# Shaping a minibinder against an ArsR family regulator

The target, an ArsR family transcriptional regulator from Planctomycetia: MVNRLRNTSHFGSSDKNSSRPSGGVVKDLAQLFKLLADETRLRILDMLGARKELCVRDLWERLGQSQPAVSHHLGLLRTAGLVDTRHEGKHIYYRIDRERFEQLMAMIQQTRVGSQVLAPGESEEVES

The starting binder, 64 residues long: QVTKKDLVHVFARIFADDPPASEAFIRLFIPSSASEEEKKRAEEIAEKNEPLTEEEIDYLASLA

This is the structural model for those sequences.
């Protein structure tokens, strides 16, 4: 039940070769949340959300991590469309792709899968 | 290790300086389990038409 979205939005098919929203959207959401489930990548996004643009050097200095490690995370975020780049000379500036995050919010609203994936907040048991 | 609270915090920060976007985000993520008081507070934050403060970002995340 929880994972059983009411399929195909019922009347979501527009156009002749209507897209099929269910499986693809859920898979995309799962991949995006797996990407977001990393502390370093969340810190990167947090810093970019607080500022308009940061160059790669600013990011790895603030994170206190090596340039290759940070560049790897940035590559993953860029491939997923969550950040965008602007080149100026030898410097690469990164920024949030706001439209991608709006799309993510819309997908969550449409499918409700994201809220279920996020919502299962298992209470952390106290461990001995 | 990453929780829903962490994700809500990042989303709130991403939209914090864009009141229309932050309003849309807040309305999407207010949990049904929030108290009437919490929902009212979140709606007031969403509708103030001002950038979110750090305190407000932390508050919204705490609702998750």
């Amino acid at each position: 039940m929880v994972n059983r979205l009411r399929n195909t939005s019922h009347f979501g098919s527009s156009d002749k070769n209507s897209s099929r929203p269910s499986g693809g959207v859920v898979k995309d959401l799962a991949q995006l949340f797996k990407l977001l489930a990393d502390e370093t990548r969340l810190r990167i996004l947090d810093m970019l959300g607080a500022r308009k643009e940061l160059c790669v050097r600013d990011l790895w200095e603030r994170l206190g991590q090596s340039q290759p490690a940070v560049s790897h995370h940035l590559g993953l975020l860029r491939t997923a469309g969550l950040v965008d780049t602007r080149h100026e000379g030898k410097h690469i500036y990164y920024r949030i792709d706001r439209e991608r995050f709006e799309q993510l919010m819309a997908m969550i609203q449409q499918t409700r899968v994201g809220s279920q994936v996020l919502a299962p907040g298992e209470s952390e048991e106290v461990e001995s | 290790q990453v929780t829903k609270k962490d994700l809500v915090h990042v989303f709130a920060r991403i939209f914090a300086d864009d009141p229309p976007a932050s309003e849309a985000f807040i309305r999407l993520f207010i949990p049904s389990s929030a108290s009437e008081e919490e929902k009212k507070r979140a709606e007031e934050i969403a509708e103030k038409n001002e950038p979110l403060t750090e305190e407000e970002i932390d508050y919204l995340a705490s609702l998750a």

The site on the target is largely helical. It offers hydrophobic side chains such as L36, L42, F101, M105 and L118, alongside the charges of D46, R98 and E102. Every structure and binding outcome here comes from a prediction, with nothing measured.

Each mutant is compared with the parent, the best design so far. We begin with a binder that the prediction cannot place reliably on the target.

## 1. K48R

With K48R, in the binder's third helix, computed binding stays about the same. One positive side chain replaces another, and neither version settles on the target. We keep the parent.

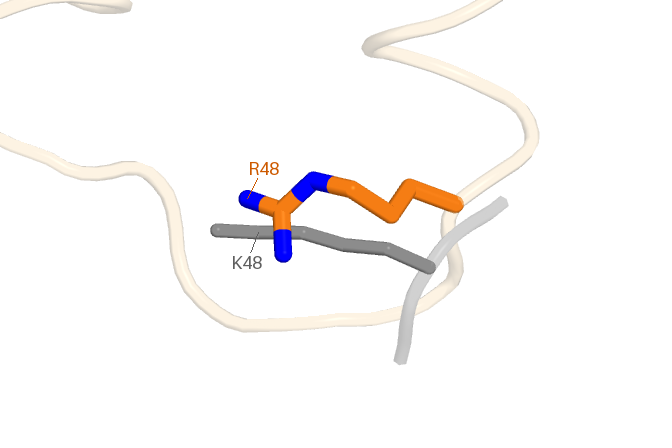
Binder replacement K48R, old side chain gray and new one orange, with no target residue near enough to appear in blue. Each close-up shows one of several predicted models, with close polar atoms joined by dashes; the text goes by what most predictions agree on, which may be fewer bonds.

## 2. L28H

L28H, in the second helix, also leaves computed binding about level. The histidine lies against target Q109 and hydrogen-bonds to it through its backbone. The parent had no dependable placement, but these new contacts bring no clear gain, so the parent stays.

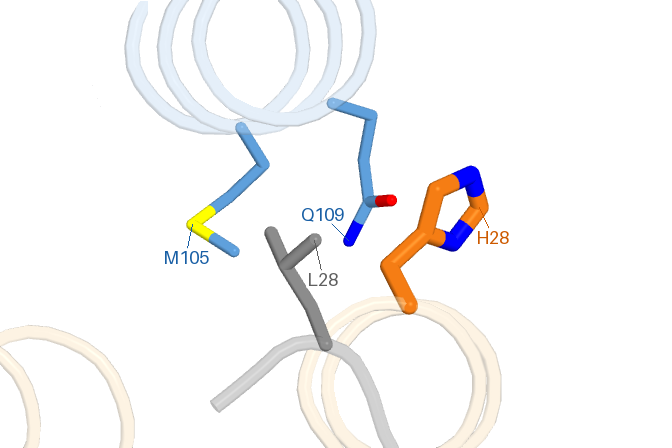
Binder replacement L28H, with target M105 and Q109.

## 3. F29V, K40A and D58E

Now we combine F29V, K40A and D58E, and computed binding goes up. The binder takes a defined position, with V29 in its second helix resting on target L118. Its A40 and E58, in the third and fourth helices, make no lasting contact. The compact valine may fit better than a ring, but we cannot separate the replacements. This mutant becomes the parent.

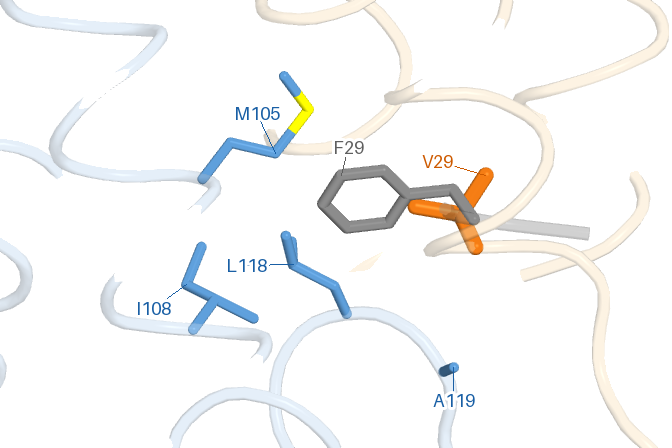
Binder replacement F29V, with target M105, I108, L118 and A119.

## 4. V8F, R13K and A64V

Computed binding goes down with V8F, R13K and A64V. In the parent's first helix, R13 lies along target D46, G49 and A50, forming a salt bridge with D46. Binder V8 and A64 only graze target L118 and P120, respectively. The mutant has no reliable placement, so we cannot tell whether added bulk or the shorter lysine is responsible. We discard it.

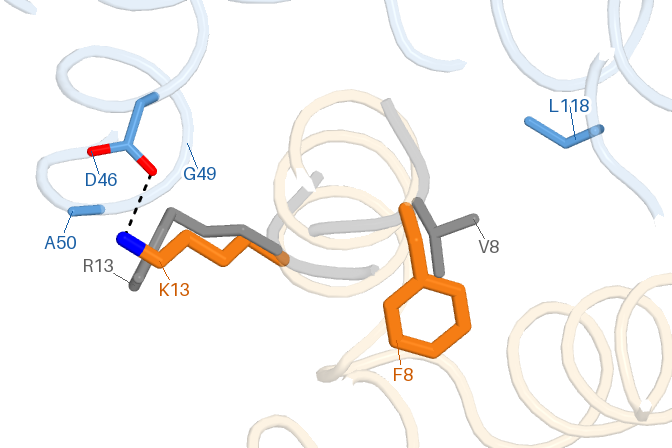
Binder replacements R13K and V8F, with target D46, G49, A50 and L118.

## 5. H9F, R13Q and A21H

H9F, R13Q and A21H send computed binding sharply down, and the complex becomes uncertain. Binder H9 only brushed target D46, as binder A21 did target E102 and M105. Neutral glutamine cannot reproduce R13's salt bridge, a plausible cause, though the other replacements may contribute. The parent stands.

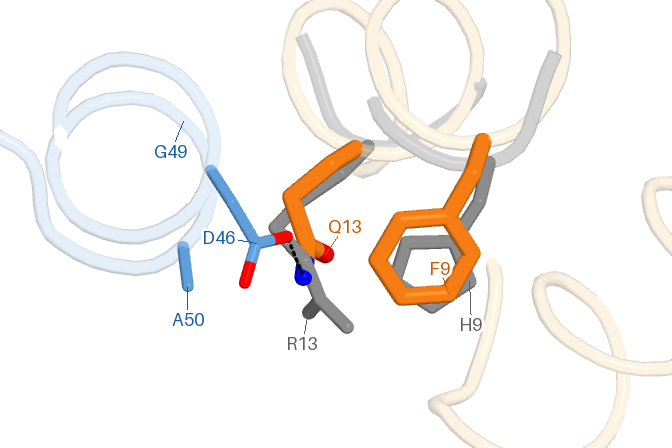
Binder replacements R13Q and H9F, with target D46, G49 and A50.

## 6. H9Y

Take H9Y alone, and computed binding goes down. The histidine made only glancing contact with target D46, yet with tyrosine the binder loses its defined position. So light a contact does not explain the drop. We stay with the parent.

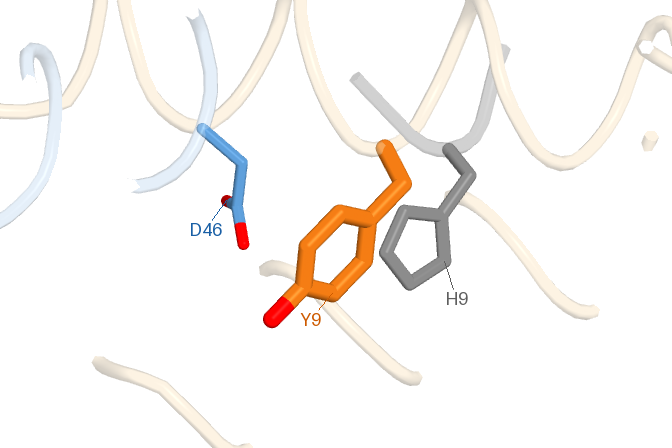
Binder replacement H9Y, with target D46.

## 7. K4N, V10R and D17Y

For K4N, V10R and D17Y, computed binding falls steeply. In the parent, K4 leans on target V117 and P120, V10 nestles against target L42 and L45, and the loop residue D17 pairs with target K52 and R98. The mutant shortens the first side chain, puts charge where leucines were contacted and removes the acid. Any of these could explain why it no longer settles, and we drop it.

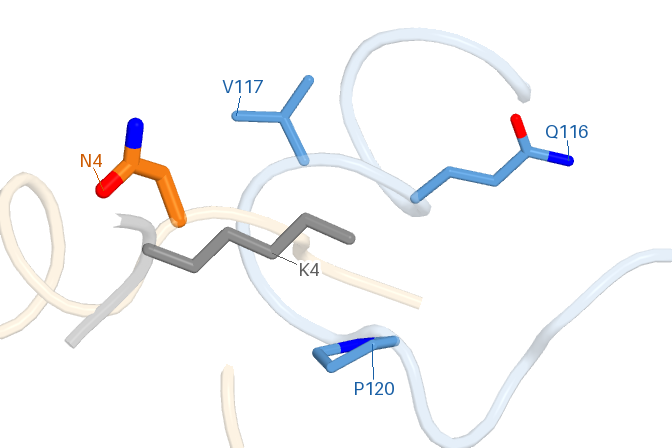
Binder replacement K4N, laid onto the parent's pose, with target Q116, V117 and P120.

## 8. Q1E, R13K and L28I

Q1E, R13K and L28I make little difference to computed binding. Binder position 1 still skims target E39. Binder K13 keeps the salt bridge to target D46 and hydrogen-bonds to its backbone, but loses touch with A50. Binder I28 holds target M105 and Q109 while giving up I108.

Lysine can apparently stand in for arginine here, which shifts suspicion in mutant 4 toward V8F or A64V. The parent is unchanged.

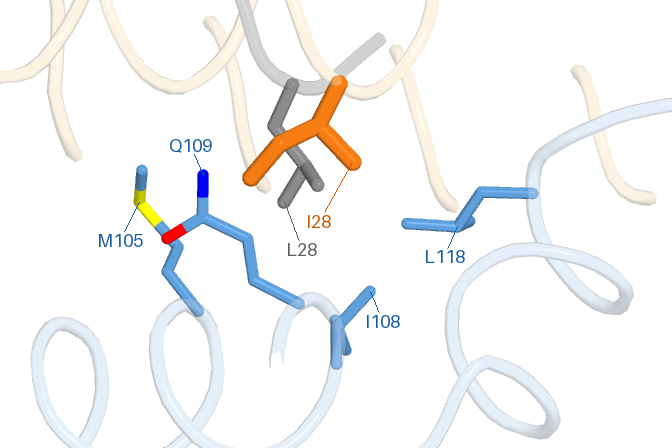
Binder replacement L28I, with target M105, I108, Q109 and L118.

## 9. K4F, V8M and R13G

Computed binding goes down when K4F, V8M and R13G enter the first helix, and the placement becomes unreliable. Glycine removes the side chain that paired with target D46 and tends to loosen helices. The other replacements change what faces target V117, L118 and P120, so the cause is unresolved. We keep the parent.

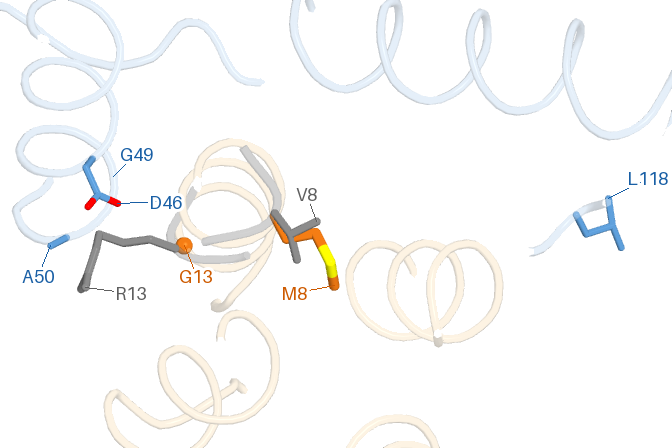
Binder replacements R13G and V8M, with target D46, G49, A50 and L118.

## 10. D6H, F11D and D18G

D6H, F11D and D18G produce a large fall in computed binding, leaving no trustworthy complex. The parent's F11 sits against target L36, F101 and L104, a greasy patch where aspartate would probably be costly to bury. Binder D18 bridged to target R98, although near the like charge of E102, while binder D6 hardly reached target L42. None of the replacements is kept.

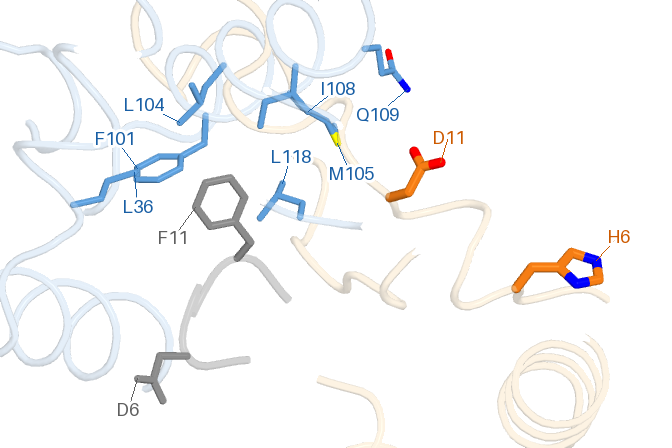
Binder replacements F11D and D6H, laid onto the parent's pose, with target residues including L36, F101 and L104.

## 11. H9Y, I30V and I57L

H9Y returns with I30V and I57L, and computed binding goes up. Binder Y9 grazes target D46 as histidine did. The loop residue V30 gives up a faint touch on target E122, and position 57 still has no steady partner. Binder V29 and S32 even lose their contacts with target L118 and G121.

The contacts do not explain this gain. Since H9Y alone lowered computed binding, its companions evidently matter. All three pass into the new parent.

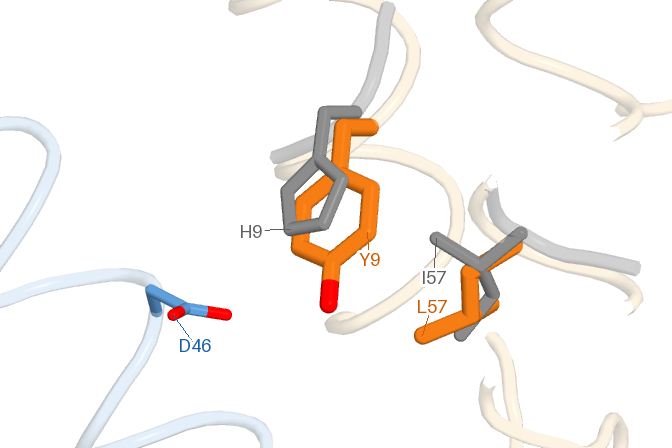
Binder replacements H9Y and I57L, with target D46.

## 12. V2E, K4E and L7F

With V2E, K4E and L7F, computed binding goes far down, and the binder cannot be placed with confidence. The parent's V2 lies on target A37, D38 and L42, and its L7 also meets L42; its K4 has no steady partner at this stage. A glutamate beside target D38 could be repelled, and phenylalanine could crowd L42. The parent remains.

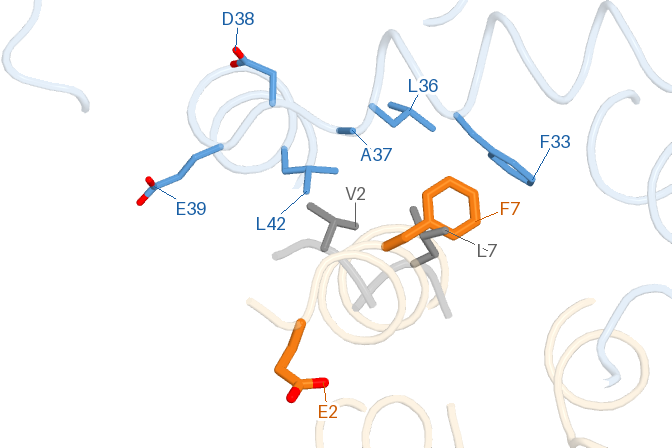
Binder replacements L7F and V2E, with target F33, L36, A37, D38, E39 and L42.

## 13. A24R

A24R, in the second helix, takes computed binding up by a wide margin. Alanine made no lasting contact. Arginine reaches target E102 to form a salt bridge and also rests against target M105. It probably suits this spot because it carries a charged tip on a long, partly nonpolar stem. This single replacement gives us the new parent.

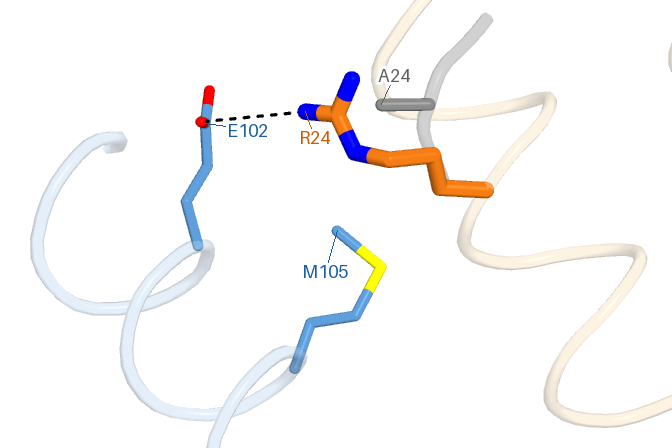
Binder replacement A24R, with target E102 and M105.

## 14. R13F

Under R13F alone, computed binding drops heavily and the defined placement disappears. Arginine covered target D46, G49 and A50, whereas phenylalanine offers bulk with no charge to answer D46. Given that lysine was tolerated in mutant 8, positive charge seems to be what this position needs. We retain the parent.

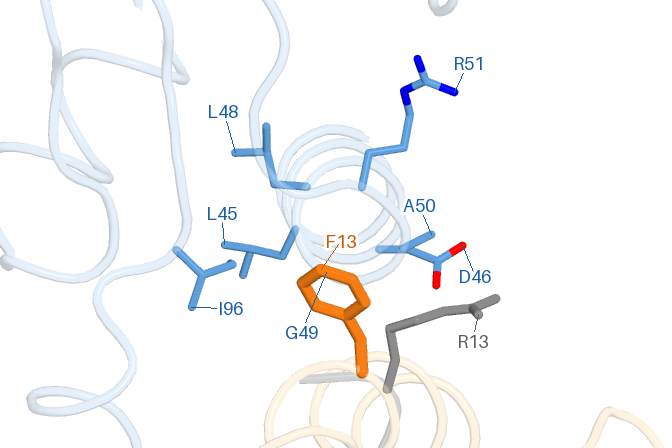
Binder replacement R13F, laid onto the parent's pose, with target residues including D46, G49 and A50.

## 15. F11Y

F11Y adds just a hydroxyl, and computed binding goes down steeply. The ring still meets target L36, F101 and L104, though binder K4 loses the contact with target V117 that it has in this parent. We can infer that the patch accommodates polar groups poorly, which would also fit the aspartate in mutant 10. Phenylalanine stays.

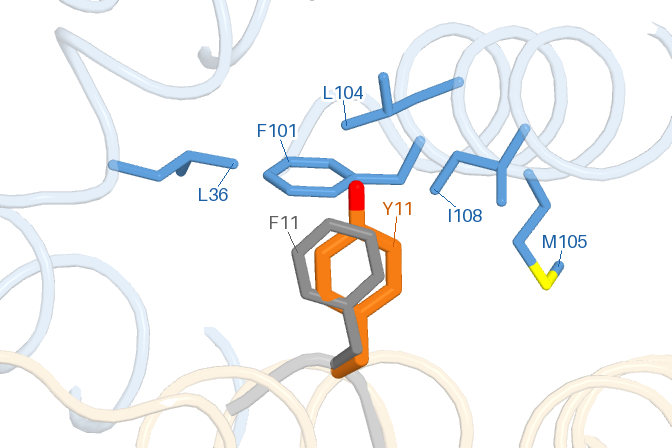
Binder replacement F11Y, with target L36, F101, L104, M105 and I108.

## 16. V10A, R13M and L28I

V10A, R13M and L28I bring computed binding far down, with no dependable complex. Alanine offers less surface to target L42 and L45, and methionine has no charge for target D46. Binder L28 lay against target I108 and Q109, but isoleucine was tolerated there earlier, so the other replacements are likelier causes. The parent holds.

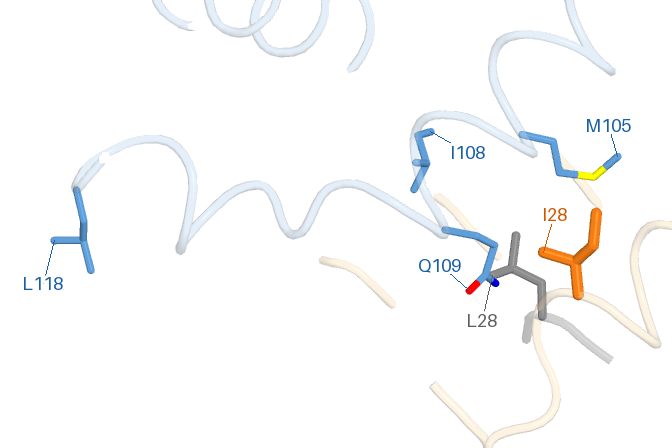
Binder replacement L28I, with target M105, I108, Q109 and L118.

## What this target wants

The best design is mutant 13, carrying H9Y, A24R, F29V, I30V, K40A, I57L and D58E: QVTKKDLVYVFARIFADDPPASERFIRLVVPSSASEEEKARAEEIAEKNEPLTEEELEYLASLA

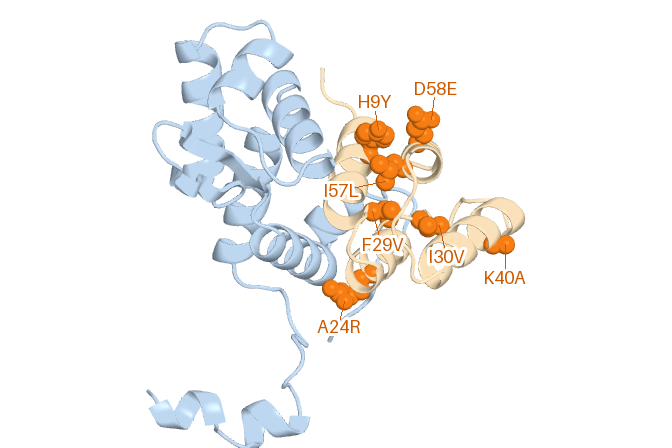
The final complex, with the target pale blue, the binder pale orange and side chains that differ from the start as orange spheres.

Its interface is confidently modelled, and its computed binding is far above the start's. The predictions favor a hydrophobic face on the binder's first helix: L7 and V10 around target L42, phenylalanine at 11 against target L36, F101 and L104, and I14 and F15 beside target F101. From the second helix, F25, L28 and V29 cover target M105, I108 and L118. Near the binder's N terminus, V2 and K4 extend the contact. Binder I14, F15 and F25 were never varied, so their importance is inferred from the structure alone.

Around this core, the predictions favor matched charges: arginine, or perhaps lysine, at binder 13 for target D46, and arginine at binder 24 for target E102. Binder D18 pairs with target R98, though it was never tested alone.

They argue against a neutral residue at binder 13 and against polarity at binder 11, even a single hydroxyl. Less certainly, since these replacements came in groups, they discourage charge at binder 2 or 10 and shrinking the valine at 10.